# Exploring a minibinder interface with a sulfurtransferase

The target is a sulfurtransferase from Microbacteriaceae, or possibly one domain of it.

Target sequence: MTGLTRGIELERASHRVVDGSVEGEMLAALGRTVGAELAPATIMVDGATRFEVEGADAAGTVFVQFVANQGEFKSAHRNRVSANLFKLAWLKGSLFPDARIMLCVSGTAAQAFTQTGWATIAARDLGIDVVVYGNAAITPLFAGE

The starting minibinder has 65 residues: NLLSLFGDRAWLVRALLEVGKRFYRAVKKSPDYERDLEEIKSGFIEQFSERFGAEYIEEFLKMVE

Predicted complex (target, then binder):
Amino acid sequence: MTGLTRGIELERASHRVVDGSVEGEMLAALGRTVGAELAPATIMVDGATRFEVEGADAAGTVFVQFVANQGEFKSAHRNRVSANLFKLAWLKGSLFPDARIMLCVSGTAAQAFTQTGWATIAARDLGIDVVVYGNAAITPLFAGE
Amino acid sequence: NLLSLFGDRAWLVRALLEVGKRFYRAVKKSPDYERDLEEIKSGFIEQFSERFGAEYIEEFLKMVE
């Protein structure tokens, strides 16, 4: 039963997905890739503390955040990557220890992940699967990992 | 301290601190970390202040730094 240990409840809200949005397209592509329907979700802890996640399956086994920025890469995109990496690591470490955690980035935001950059080190050390969405396809950022 | 502000949810604050220390330890290995530190902090504040309160996130960042 999901959430038994701390009164954790997961409520998906697929109606919040805007058809034709980049996030909606990423959710659909990721869902096909992981073999599960992904939708935005609210997590409620002990009936009081709530958190939002941009993608989750019904069973709480996969959690996804997005950095869907387009255009020129800016340092603010690095900032969004940082915040989302932390949120995913926190959700897994605090609430869903057996879950797979994923960050899905646009081609623009993928530029935050240089070989020696902080984002790459953090994602690897925290066990976060980073994937790139482009040309209607999902590709792993760290091939063979 | 952060534990007193969450009351009976002290486990949540402890988990936040543990994950935060792991995150910052990983990020600090990067040669770019010092240059980008303030933007990393700002994103943290922006992402989490509504859920945890701005004062608490600022204090959290001091504790894991």

The site spans a helical surface of the target bearing F86, W90, S94, W118, D125 and L126, together with strand residues V45, T49 and F51. The binder meets it mainly through helices 2 and 3. All structures and outcomes here are computational predictions, not laboratory measurements. Each mutant is built from, and compared with, the best binder so far, called the incumbent.

1. What does A15N do in helix 2, where alanine rests against target S94? It is predicted to improve binding greatly, and the mutant becomes the incumbent. The asparagine still meets that serine, while binder R9 gains a salt bridge to target D46, binder R22 a hydrogen bond to the backbone of target D125, and binder F6 a contact with target F51. A polar amide may suit the serine better than a methyl group does.

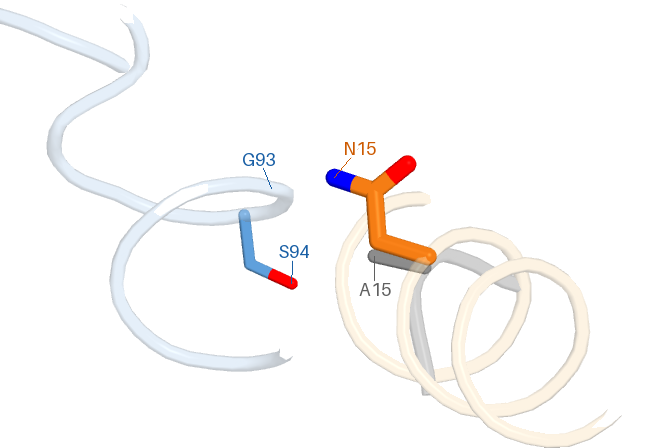
A15N beside target G93 and S94, with the old side chain gray, the new one orange and target residues blue. Dashes in these pictures mark polar contacts in a single prediction; only those that persist from model to model count as bonds in the text.

2. Does E34D matter, at a helix 3 position with no lasting target contact? It is expected to reduce affinity. The aspartate makes no lasting contact either, and binder F6 and Q47 lose target F51 and R80, respectively. Aspartate's lower helix propensity could act indirectly.

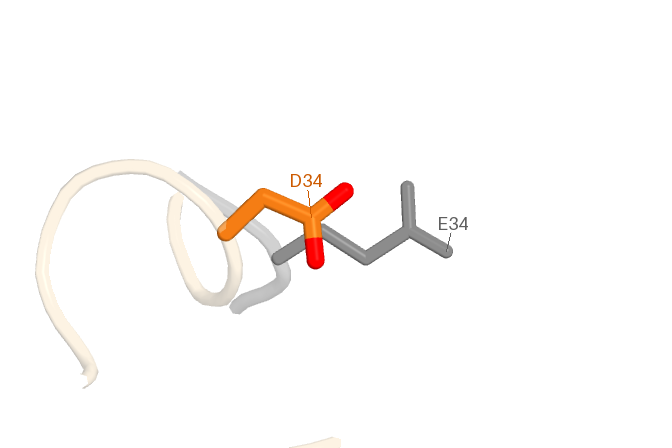
E34D, with no target residue near enough to show.

3. What about I57A+K62R, at two helix 4 positions that do not engage the target? The pair is predicted to be advantageous, and both mutations are carried forward. Neither new residue engages it, but binder L12 gains contacts with target T49 and F51 and a backbone hydrogen bond to target W90, while some helix 3 contacts disappear. The helices may settle differently, though neither mutation can be credited alone.

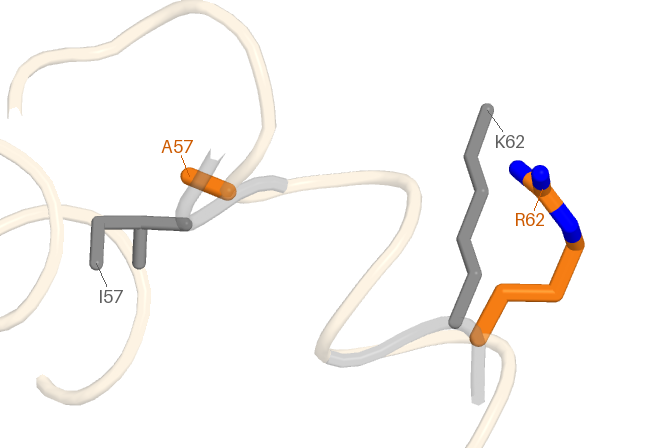
I57A+K62R, with no target residue within drawing distance.

4. How does I40L fare in helix 3, where isoleucine lies against target W118? Predicted binding is severely impaired. Leucine still meets the tryptophan, but binder A26 and K29 lose target D125, which gains a salt bridge to binder R22. Moving the side chain's branch point may shift how helices 2 and 3 fit together.

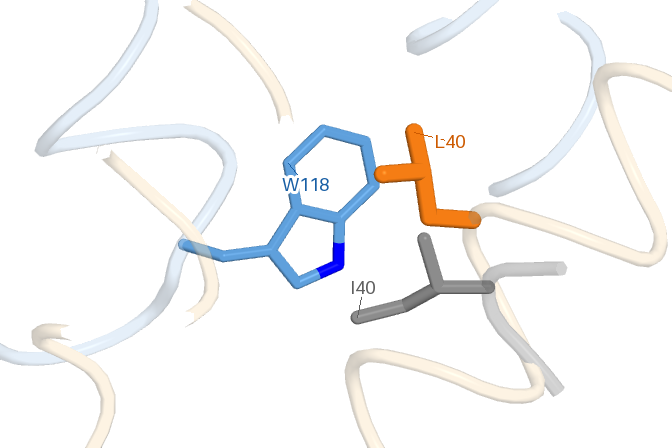
I40L next to target W118.

5. What follows when R9Q replaces the helix 2 arginine that forms a salt bridge with target D46? The mutation is predicted to be tolerated, without benefit, so the incumbent stays. Glutamine hydrogen-bonds to target T49 and the backbone of target V45, which plausibly offsets the lost charge pair.

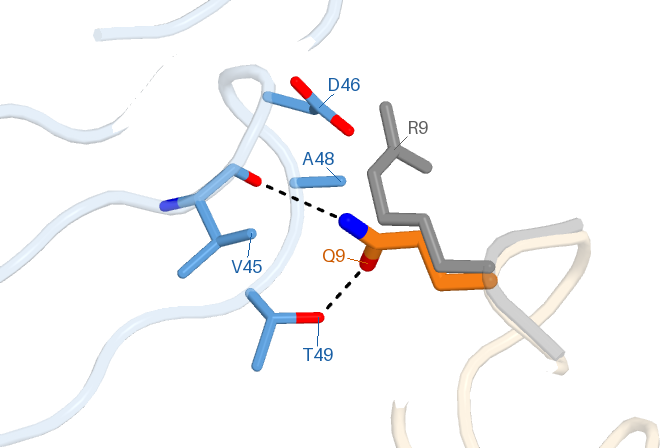
R9Q among target V45, D46, A48 and T49.

6. Binder F6, in helix 1, touches target T49, F51 and W90, while binder R22, in helix 2, meets target L126 and the backbone of D125. What does F6R+R22M do? A large reduction in affinity is expected. The new arginine finds no stable partner, and methionine keeps the leucine contact but loses the hydrogen bond. Either change could be responsible.

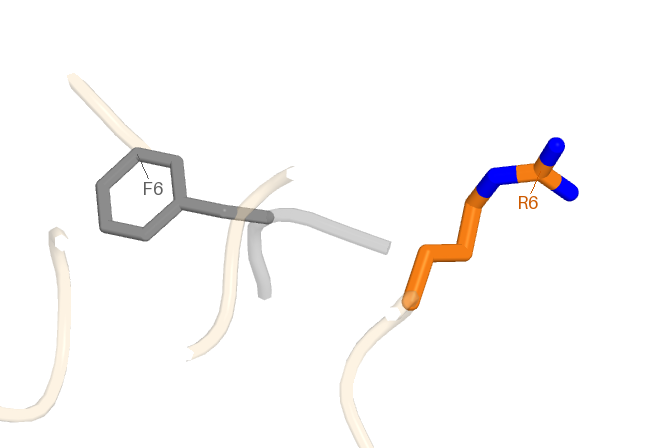
F6R, with the earlier binder superimposed on the new pose and no target residue close enough to draw.

7. How does V27K play out where helix 2 presents a valine to target W118? It is predicted to be highly damaging. The mutant cannot be placed reliably on the target, so its contacts are unknown. The cost of burying a charge in a hydrophobic patch is one possible cause.

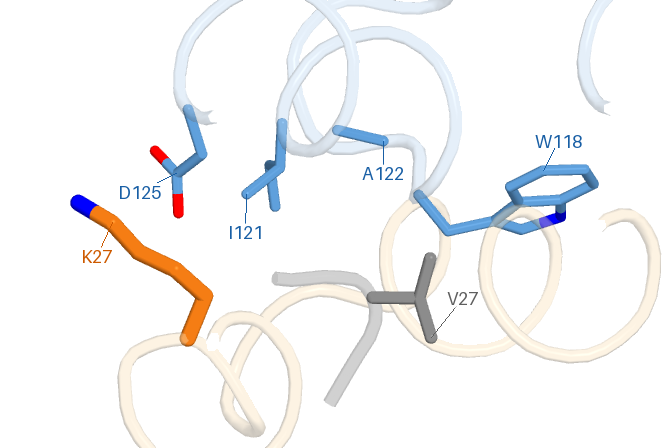
V27K overlaid on the incumbent's pose, with target W118, I121, A122 and D125.

8. What is the effect of D32T, at a loop residue that only grazes target T116? It is predicted to impair binding. Threonine has no lasting target contact, and binder F23 and F44 both lose target F86. The aspartate may help shape the turn between helices 2 and 3.

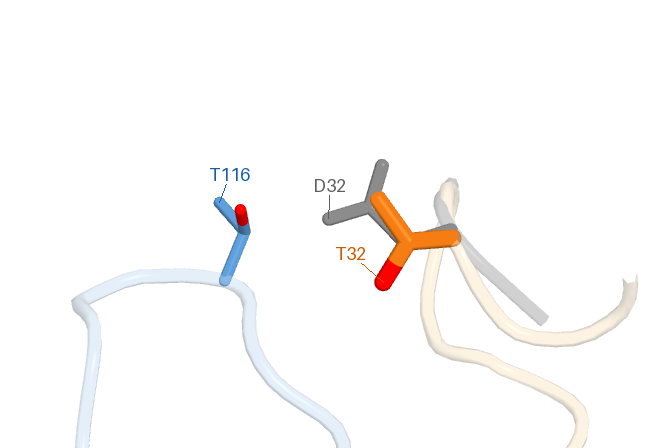
D32T near target T116.

9. What happens with R9D+F52G, which alters the partner of target D46 and a helix 3 ring lying on target W90? The pair is expected to reduce affinity sharply. Aspartate forms a salt bridge with target R6 but sits near the negative target D46, glycine offers no packing, and binder W11 loses target V45 and L95. Repulsion, the missing ring or both may be to blame.

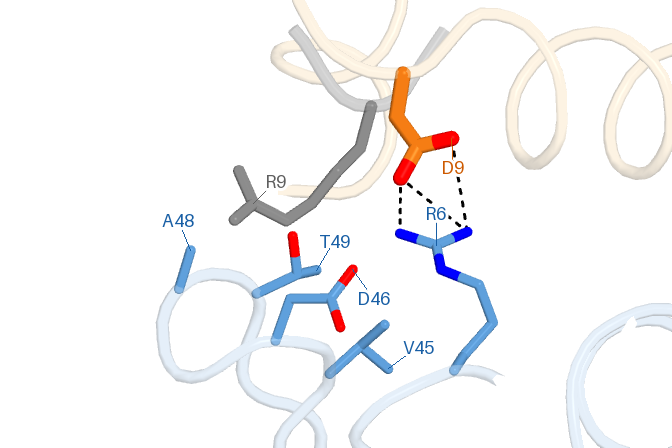
R9D with target R6, V45, D46, A48 and T49.

10. Returning to the valine on target W118, what does V27M bring? Predicted binding is essentially unchanged, and the valine stays. Methionine preserves the tryptophan contact, although binder N15 loses a hydrogen bond to target S94. Set beside V27K, this suggests that the position accepts extra length more readily than charge.

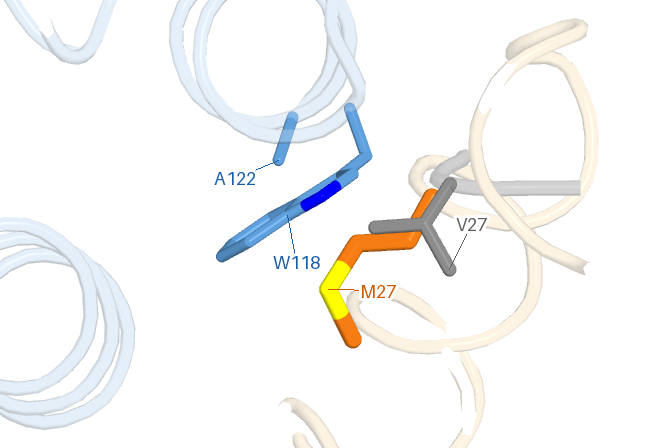
V27M beside target W118 and A122.

11. How about F6K+R22W, again replacing the ring on target T49, F51 and W90 and the arginine on target D125 and L126? The prediction is that it badly impairs binding. No dependable arrangement of the complex emerges, so contacts cannot explain the result, and the two positions' roles remain entangled.

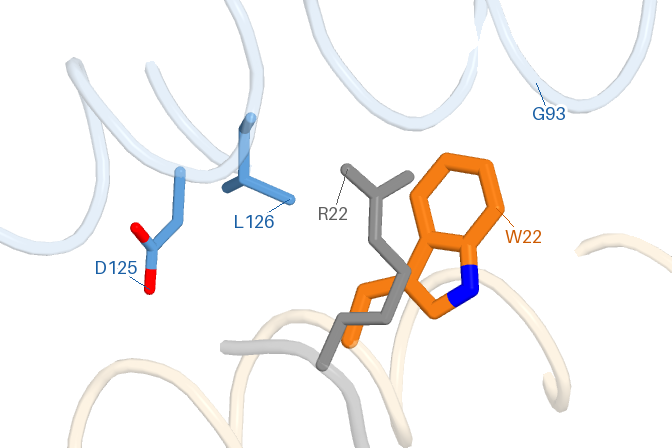
R22W with target G93, D125 and L126.

12. What comes of F52W, which enlarges the ring resting on target W90? Affinity is expected to be reduced. The new tryptophan only brushes that residue, and binder R51 now lies near the likewise positive target K87. The bigger ring probably fits this space less well.

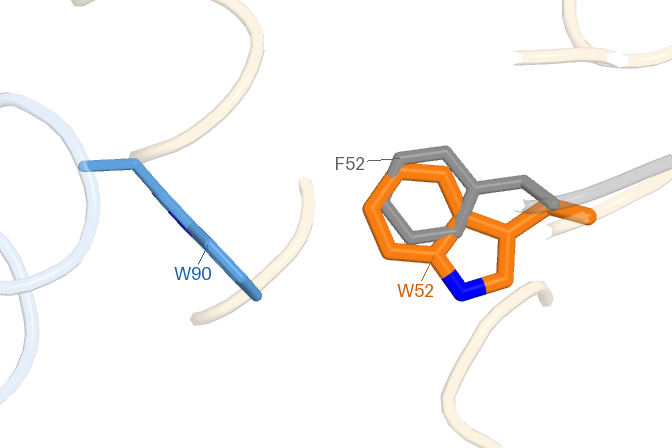
F52W next to target W90.

13. Where does D8K+R9N lead, changing a loop residue without a regular target partner and the arginine paired with target D46? It is predicted to be tolerated but no better, and is not kept. Lysine finds no partner, while asparagine hydrogen-bonds to target T49, as glutamine did. The salt bridge again looks replaceable.

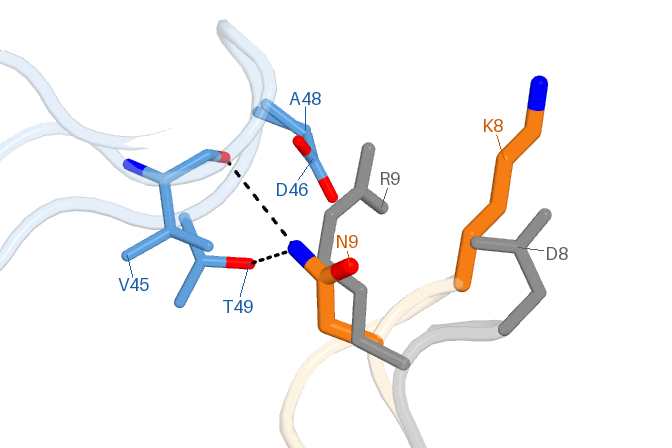
D8K+R9N near target V45, D46, A48 and T49.

14. In helix 3, binder E39 skims target S75, R78 and N79, and binder G43 skims the last of these. What does E39L+G43Y do? It is predicted to be very damaging. Leucine meets target N79 and tyrosine meets target S82 and A83, while binder F6 leaves its patch. The added bulk may tilt the binder, or the glutamate's charge may be missed.

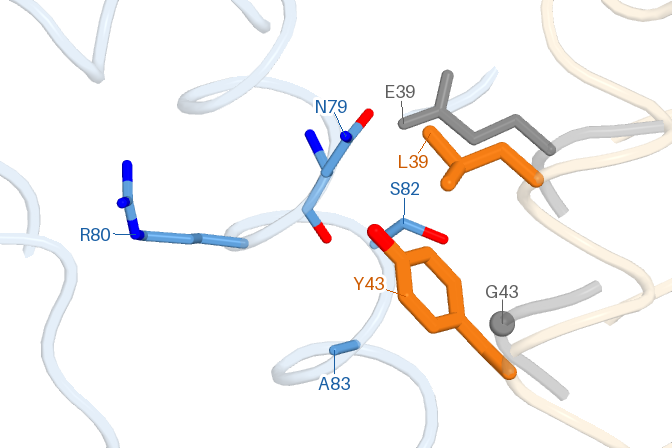
E39L+G43Y with target N79, R80, S82 and A83, the earlier binder superimposed on the new pose.

15. What results from L16K, at a helix 2 leucine touching target F86 and W90? It is expected to reduce affinity greatly. Lysine keeps the tryptophan contact but loses the phenylalanine, and binder F6 disengages. This aromatic surface is probably a poor home for a charged amine.

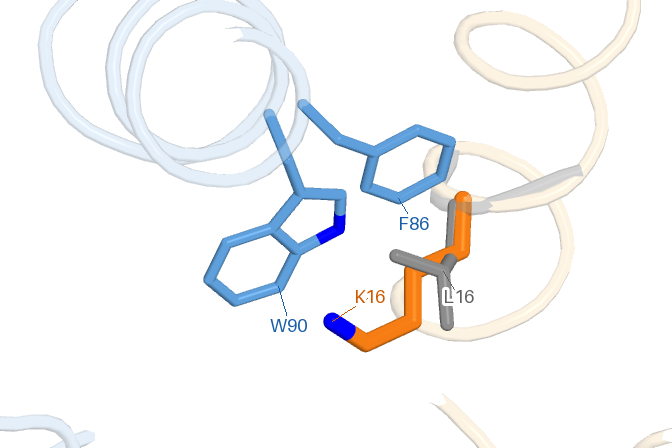
L16K beside target F86 and W90.

16. And L12F, one turn away, where leucine contacts target T49, F51 and W90? Binding is predicted to be strongly impaired. Phenylalanine retains only the packing against target W90, and both the backbone hydrogen bond and binder F6's contacts vanish. A rigid ring may be too bulky for this corner.

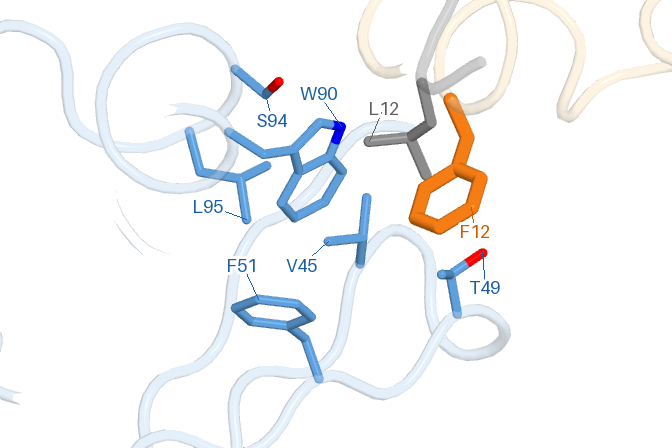
L12F among target V45, T49, F51, W90, S94 and L95.

17. What does G20M change in helix 2, where glycine scarcely reaches target F86? It is predicted to be neutral, so the incumbent stands. Methionine lies against that ring and binder D36 gains a salt bridge to target R78, while binder F6 loses its contacts. The changes may roughly cancel.

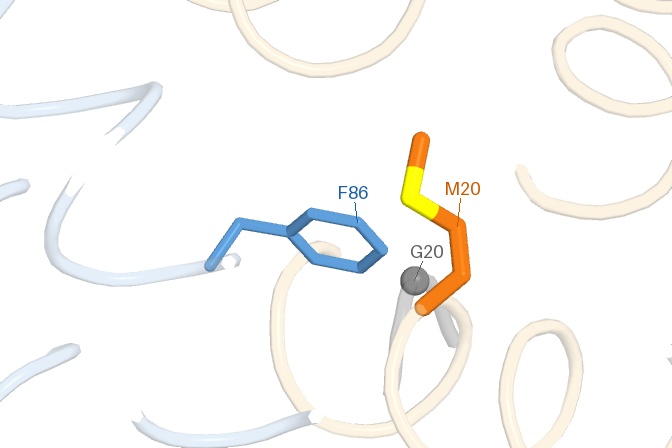
G20M next to target F86.

18. How does F23M fare, replacing the helix 2 ring that touches target F86, W118 and A122? It is expected to enhance affinity and is kept. Methionine contacts target L85, F86, W118 and L126, and binder R22 gains a salt bridge to target D125. A flexible chain may follow this pocket more closely than a ring. Binder F6 disengages here too, so that loss alone is unlikely to explain the earlier setbacks.

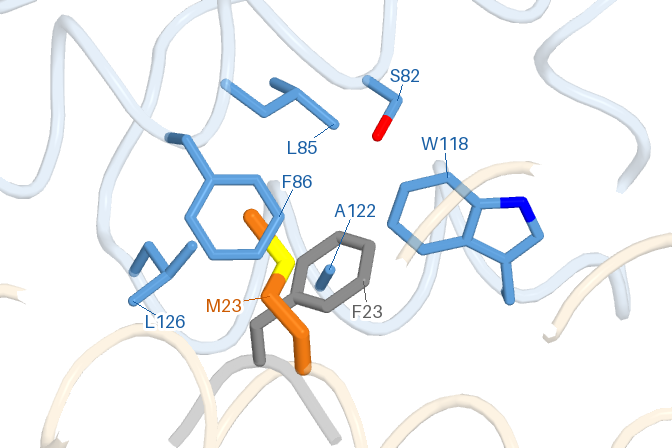
F23M among target S82, L85, F86, W118, A122 and L126.

The best design carries A15N+F23M+I57A+K62R. Its interface is modelled with confidence, and it is predicted to bind far better than the start.

Final sequence: NLLSLFGDRAWLVRNLLEVGKRMYRAVKKSPDYERDLEEIKSGFIEQFSERFGAEYAEEFLRMVE

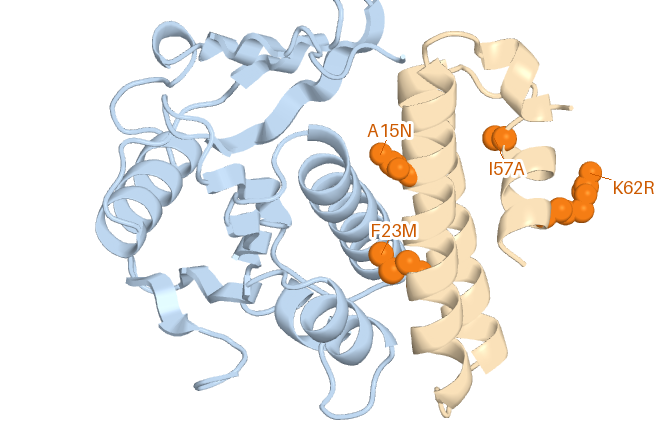
The final complex, with the target pale blue, the binder pale orange and side chains that differ from the start as orange spheres.

The predictions favor a binder whose helix 2 presents a closely fitted hydrophobic face. Binder W11 and L12 cover the region around target V45 and T49, binder L16 and V19 meet target F86, and binder M23 and V27 meet target W118. Leucine is preferred to phenylalanine at position 12, and methionine to phenylalanine at 23. From helix 3, isoleucine at 40 and phenylalanine at 52 do better than their close relatives.

Polar partners are favored along the edges: asparagine at 15 for target S94, and probably arginine at 22 for target D125. Position 9 accepts arginine or a neutral amide. Away from the interface, the predictions favor alanine at 57 together with arginine at 62, and keeping binder D32 and E34. They disfavor lysine at 16 or 27, larger rings at 12 or 52, and the bulky pairing of leucine at 39 with tyrosine at 43.